Mutating a nanobody against a bacterial metallopeptidase family protein

The target is a bacterial protein of the metallopeptidase family, or possibly one domain of it. The site is a stretch of beta strands bordered by a helix and several loops, and the binder is a nanobody of 124 residues.

Target sequence: MAATDFDQLVKRALKRIPAEFREIMQRENIAVVVLDWPDPQLVEEVLGDKTDLLYGLFTGIPLPDRQTQDMELPNIIHLFRGPLEQDFPAPGELEREVAITLFHEIGHFMGMDEETLEKRGYG

Starting nanobody: QVQLVESGGGMVQPGGSLRLSCAASGFTFGIIRMSWVRRAPGKGPEWVSTIFLLSGFTSYADSVKGRFTISRDNAKNTLYLQMNSLKPEDTALYYCTAISLVRSGGKVTPRLYWGQGTQVTVSS

Modelled complex:
């Protein structure tokens, strides 16, 4: 789909995540930036296999690992449109999976592990 | 070994310009974020500017917007800070930082690295 259509889908997906997570994004000034495809080298580094599909990546230092709150550094969640559209070509499925991806990345910012995220029904 | 080495600092008069460089080497994983942080005499660290390497997205502290420009040479793995219209309050030790991923025990986590800093002095 066109890039502007995907941006609108992301906005709808953000409304599907819990309100407390959206509030954290606003409070911590976390932006969402859409890219088409990750480099295969990045995929290998993150997932251990460059043939896997990487949907999103939190770029920053998670809250529990920060040593000081005096330094304001920007944080970004990168979404990768290509992998998402490839695995979820139906618009309703795509919107749901984008919401799951965003929830996972915000969870990583908060220091949540994969087991905790799964128990909350976003697995 | 992972290294961040800053250069390009020096003395300059108010209104002058300097270009700082930060050479990154020894990273086994790709760098995903680089920043400039400065520490003025008698003060704590102050964030200056950040570039996100995946997207090219940049951000600046209000105190330097319009005067400083962050950029990166991907081929040389080198970060730059072009500083124009320098003021005495820009006097500081300027540090380069980088976030890179590290794999340990099957886990991939972000790690923050610091350079040693390069001195910028703006005085009449």
């Amino acid at each position: 789909m066109a890039a502007t259509d995907f941006d609108q889908l992301v906005k709808r997906a953000l409304k599907r995540i819990p309100a407390e997570f959206r509030e954290i994004m606003q409070r911590e000034n976390i932006a969402v930036v859409v890219l088409d495809w990750p480099d295969p080298q990045l995929v290998e580094e993150v997932l251990g296999d460059k043939t896997d599909l990487l949907y999103g990546l939190f770029t920053g230092i998670p809250l529990p690992d920060r040593q000081t709150q005096d330094m304001e550094l920007p944080n970004i969640i990168h979404l990768f449109r290509g992998p998402l559209e490839q695995d979820f070509p139906a618009p309703g499925e795509l919107e749901r999976e984008v919401a799951i991806t965003l929830f996972h990345e915000i969870g990583h910012f908060m220091g949540m592990d994969e087991e905790t995220l799964e128990k909350r029904g976003y697995g | 070994q992972v290294q961040l080495v800053e250069s390009g600092g020096g003395m300059v008069q108010p209104g002058g310009s300097l270009r700082l460089s930060c050479a990154a080497s020894g990273f086994t994983f790709g760098i995903i974020r680089m920043s400039w942080v400065r520490r003025a005499p008698g003060k704590g660290p102050e964030w200056v500017s950040t570039i996100f390497l995946l997207s090219g997205f940049t951000s600046y502290a209000d105190s330097v917007k319009g005067r400083f420009t962050i950029s990166r040479d991907n081929a040389k793995n080198t970060l730059y800070l072009q500083m124009n219209s320098l003021k005495p309050e820009d006097t500081a030790l300027y540090y380069c930082t980088a976030i890179s991923l590290v794999r340990s025990g099957g886990k991939v986590t972000p790690r923050l690295y610091w350079g040693q800093g390069t001195q910028v002095t703006v005085s009449s």

Residues are numbered sequentially along each chain, with no antibody numbering scheme. On the target, the strands include V33, L35, L57, F58, T59, N75, I76, H78 and F80. The helix carries L42, E45 and V46, and the loops supply G60, I61 and the run from D70 to P74. All structures and binding effects here are computed with a model, and none is measured.

Problem: What happens with P110Q, which replaces a proline in the nanobody's CDR3 with glutamine?

Solution: The mutation is computed to be favorable. Proline rests against target I61, whereas glutamine forms hydrogen bonds to the backbone of target F58 and G60. Exposed backbone at the end of a strand offers polar partners that an amide can use and a proline ring cannot, which probably explains the gain. P110Q is carried forward.

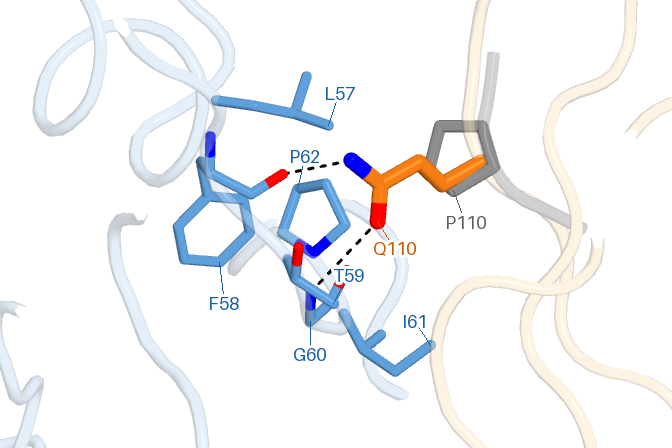
P110Q beside target F58, G60 and I61, with the old side chain in gray, the new one in orange and target residues in blue. Only one of the repeated predictions is pictured each time, with dashes for its possible hydrogen bonds; the discussion ignores those that don't recur across predictions.

Problem: How does histidine fare at the same position, in Q110H?

Solution: It is predicted to be strongly deleterious. The mutant cannot be placed on the target with confidence, so there are no new contacts to read. Histidine can form hydrogen bonds, but its rigid ring may be unable to meet the backbone of target F58 and G60 as glutamine does. Q110 stays.

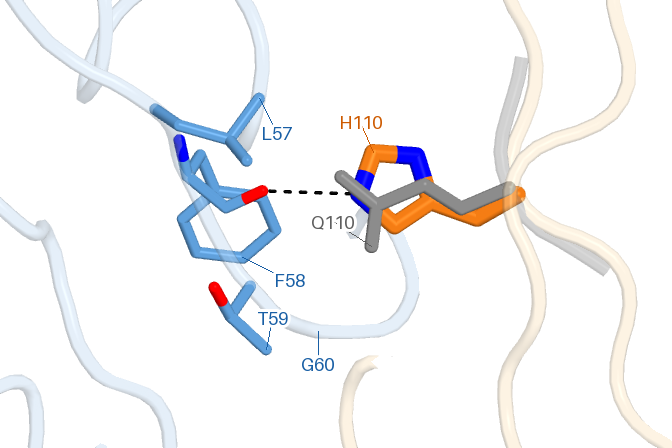
Q110H with target L57, F58, T59 and G60.

Problem: What does F52H, a change to a smaller and more polar ring in CDR2, do?

Solution: The computed effect is highly unfavorable. Phenylalanine sits in the middle of the site, touching target T59, P74, N75, I76 and H78, and with histidine no reliable complex emerges. A likely reason is that a polar ring is costly to bury and offers less hydrophobic surface. F52 is kept.

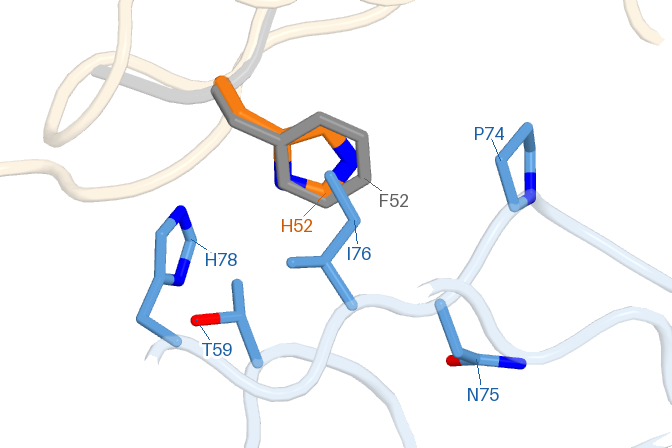
F52H among target T59, P74, N75, I76 and H78.

Problem: Further along CDR2, what comes of trading a ring for a short branched side chain with F57V?

Solution: This mutation is predicted to be beneficial. In the best design so far, the nanobody's F57 has no lasting contact with the target, while valine settles against target V33 and I76. A compact aliphatic group seems to fit these strand residues more easily. The design now carries P110Q + F57V.

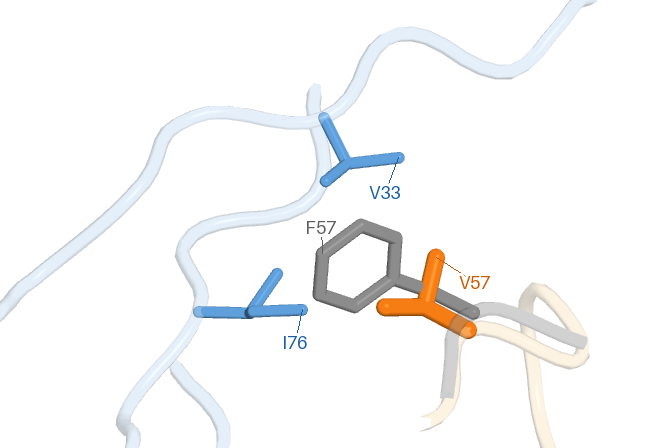
F57V next to target V33 and I76.

Problem: What is the effect of R33M, which removes a positive charge from CDR1?

Solution: R33M is computed to be favorable. Arginine donates a hydrogen bond to the backbone of target P74, and methionine instead lies against target T59 and L73. A flexible, uncharged chain plausibly suits this largely nonpolar patch better. Elsewhere, binder S55 gains packing with target H78 as binder F52 loses it, and the framework's W114 reaches target M71, so the benefit may not be purely local. R33M joins the best design so far.

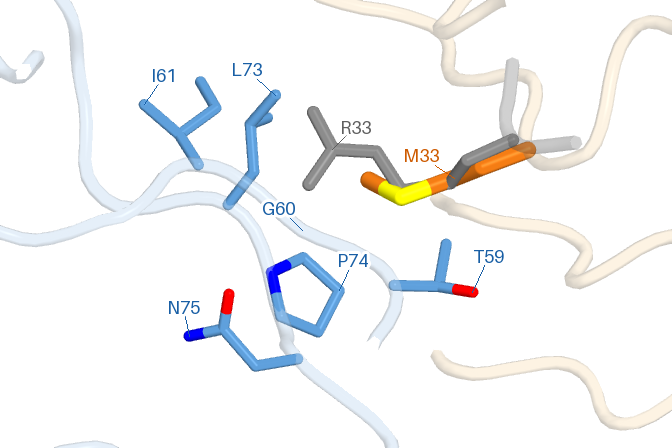
R33M with target T59, L73 and P74.

Problem: How does the largest side chain do at binder position 57, in V57W?

Solution: The prediction is deleterious. Tryptophan keeps valine's contacts with target V33 and I76 and adds target A31, while binder F52 regains target H78. The contacts alone do not explain the loss, though the bulk may be awkward to accommodate. Valine remains.

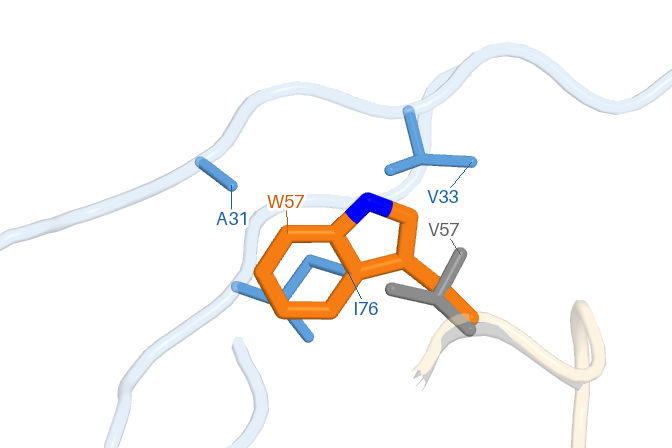
V57W near target A31, V33 and I76.

Problem: What follows from L54K, which puts a positive charge in CDR2?

Solution: L54K is computed to be very unfavorable. Leucine touches L42 on the target's helix and H78 on a strand, but the lysine mutant has no dependable modelled position on the target. Bringing a charge into this partly hydrophobic spot is the likely cost. The design keeps L54.

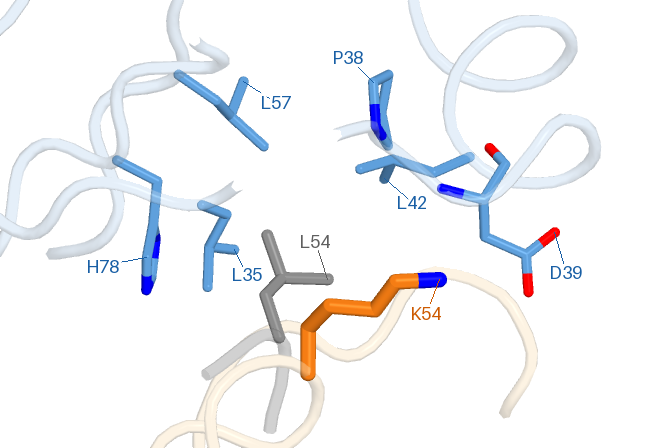
L54K laid onto the earlier design's pose, with target L35, L42, L57 and H78.

Problem: Back in CDR3, how does the hydrophobic substitution Q110I compare?

Solution: It is predicted to be deleterious. Isoleucine contacts target P62, but its side chain cannot make glutamine's hydrogen bonds to target F58 and G60. Binder R103 picks up a bond to the backbone of target V46, which apparently does not compensate. Glutamine is retained.

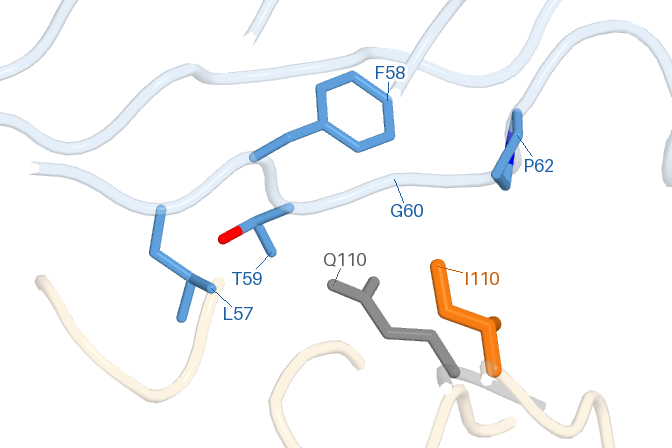
Q110I with target F58, G60 and P62.

Problem: What if binder position 52 stays hydrophobic but is no longer aromatic, as in F52L?

Solution: The change is computed to be unfavorable. Phenylalanine spans target T59, P74, N75 and I76, whereas leucine reaches only I76. Binder W47 also loses target L73, and binder S55 loses both its packing and its hydrogen bond with target H78. This suggests that the broad ring helps seat its neighbors too, and F52 stays.

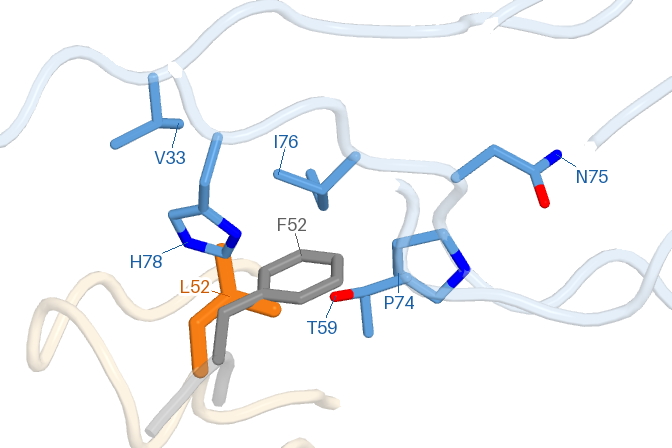
F52L with target T59, P74, N75, I76 and H78.

Problem: And what if the ring gains a hydroxyl, as in F52Y?

Solution: Tyrosine is predicted to be deleterious. It keeps target T59, P74 and I76, exchanges N75 for H78, and adds a hydrogen bond to the backbone of P74. Meanwhile, binder M33 loses touch with target L73. The new bond may not repay the cost of burying a hydroxyl and disturbing nearby packing, so the design continues with phenylalanine.

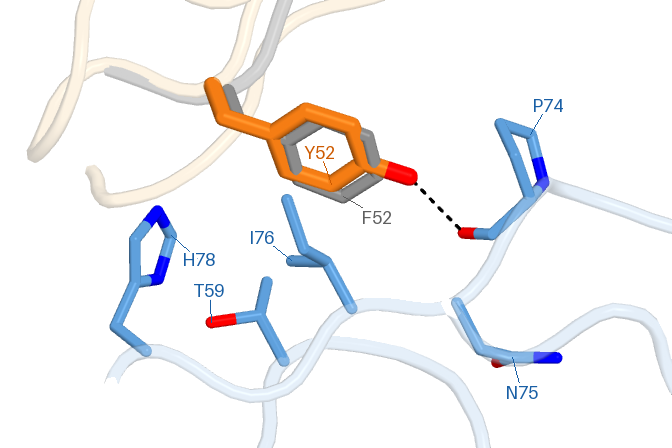
F52Y among target T59, P74, N75, I76 and H78.

Problem: How does a polar but uncharged residue behave at binder position 54, in L54Q?

Solution: The predicted effect is neutral. Glutamine holds on to target L42 and gives up leucine's contact with target H78. Some polarity therefore seems acceptable here, which points to charge or length as the trouble with lysine. With no clear gain, L54 remains.

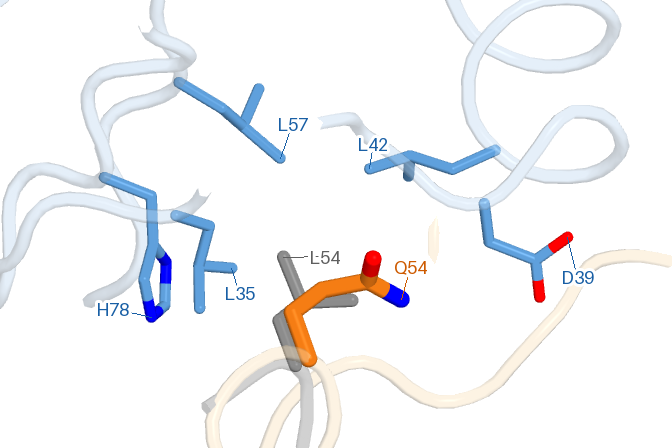
L54Q beside target L42 and H78.

Problem: What does moving a side-chain branch in CDR1 do, with I32L?

Solution: I32L is computed to be favorable. Isoleucine touches target T59, and leucine keeps that contact while also reaching target L57. Branching one carbon further from the backbone probably brings its methyl groups closer to this hydrophobic strand residue. The mutation is carried forward alongside P110Q + F57V + R33M.

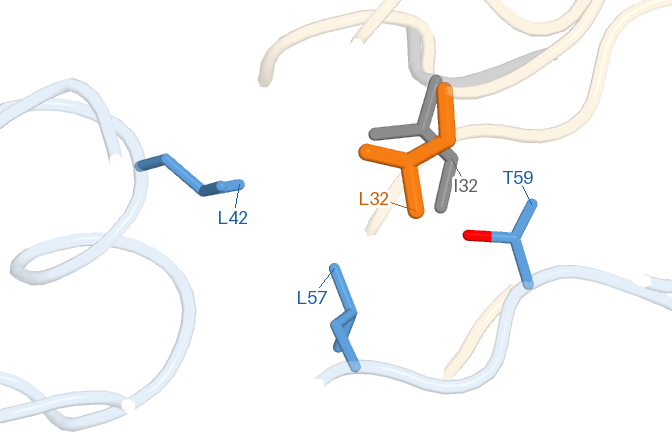
I32L with target L42, L57 and T59.

Problem: What happens when S55L replaces a small polar residue in CDR2 with a larger hydrophobic one?

Solution: This mutant is predicted to be strongly deleterious. Serine fits against target L35 and H78 and forms a hydrogen bond with the histidine, while leucine touches target V33 and L35 and loses H78 altogether. Binder P45, F52 and V57 also part from target D70, N75 and V33, respectively, although binder V108 gains target V46. The missing bond and extra bulk likely combine to shift the interface. S55 is kept.

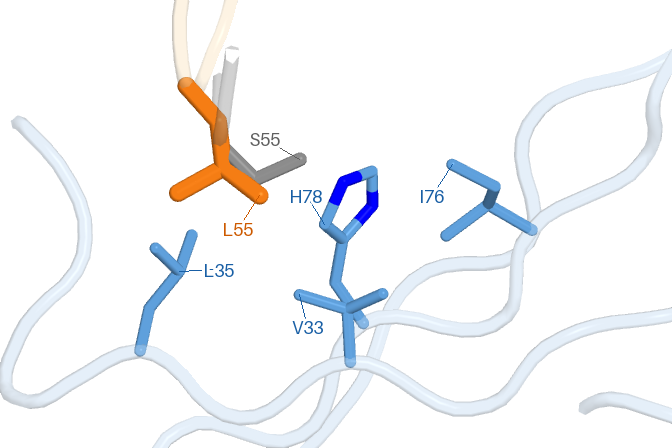
S55L near target V33, L35, I76 and H78.

Problem: How does leucine's isomer compare at binder position 54, in L54I?

Solution: It is computed to make no real difference. Isoleucine preserves the contacts with target L42 and H78 and adds target F80. The spot appears to accept either shape, and the extra contact brings no evident advantage. Leucine stays in place.

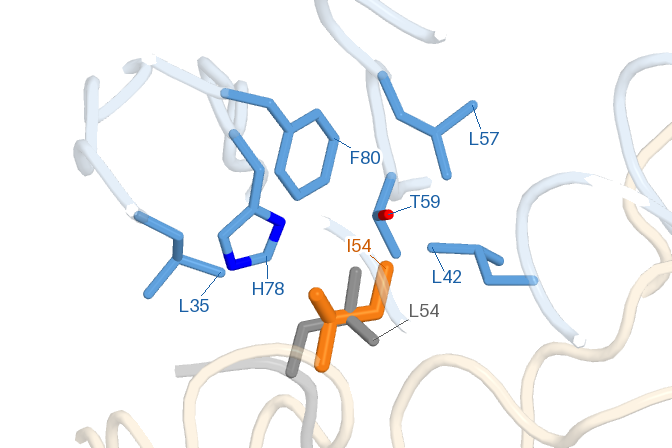
L54I with target L42, H78 and F80.

Problem: What comes of exchanging one positive residue for another in CDR3, with R103K?

Solution: R103K is predicted to be neutral. Arginine donates a hydrogen bond to the backbone of target E45, whereas lysine makes no persistent contact. Binder L101 moves from target E45 to V46, and binder P45 loses target D70. The arginine's bond may contribute little, or the rearrangement may offset its loss. The mutation is not adopted.

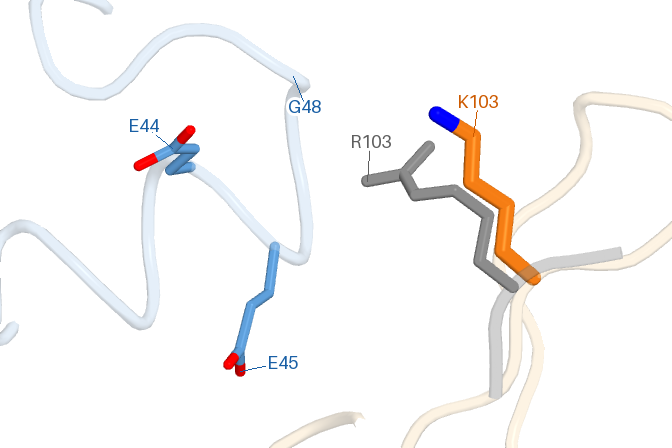
R103K beside target E44, E45 and G48.

The best design overall is I32L + R33M + F57V + P110Q. Its binding is computed to be far more favorable than that of the starting nanobody, and its interface is predicted with confidence.

Final nanobody: QVQLVESGGGMVQPGGSLRLSCAASGFTFGILMMSWVRRAPGKGPEWVSTIFLLSGVTSYADSVKGRFTISRDNAKNTLYLQMNSLKPEDTALYYCTAISLVRSGGKVTQRLYWGQGTQVTVSS

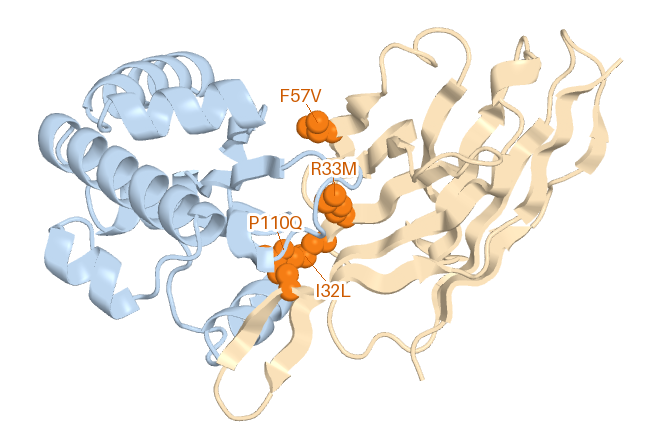
The whole final complex, with the target in pale blue, the nanobody in pale orange and the side chains that differ from the start as orange spheres.

For this target, the predictions favor a closely fitted hydrophobic surface with well-placed polar groups. At its center, binder position 52 does best with phenylalanine, lying across target T59, P74, N75 and I76. Around it, the preferred binder residues are leucine at 32 for target L57 and T59, methionine at 33 for target T59 and L73, and a compact valine at 57 for target V33 and I76. The nanobody's framework residues V37, P45, W47 and W114 cover the target loop from D70 to P74, although no mutant tests them.

The favored polar residues are glutamine at binder position 110, bonding to the backbone of target F58 and G60, and a small serine at 55, bonding to target H78. There is more freedom at binder position 54, where leucine, isoleucine and glutamine come out alike, and at 103, where arginine and lysine do. The predictions argue against lysine at 54, leucine at 55, large aromatic rings at 57, histidine, leucine or tyrosine at 52, and proline, histidine or isoleucine at 110. Across the site, they favor a side chain of suitable size and polarity over one that simply touches more of the target.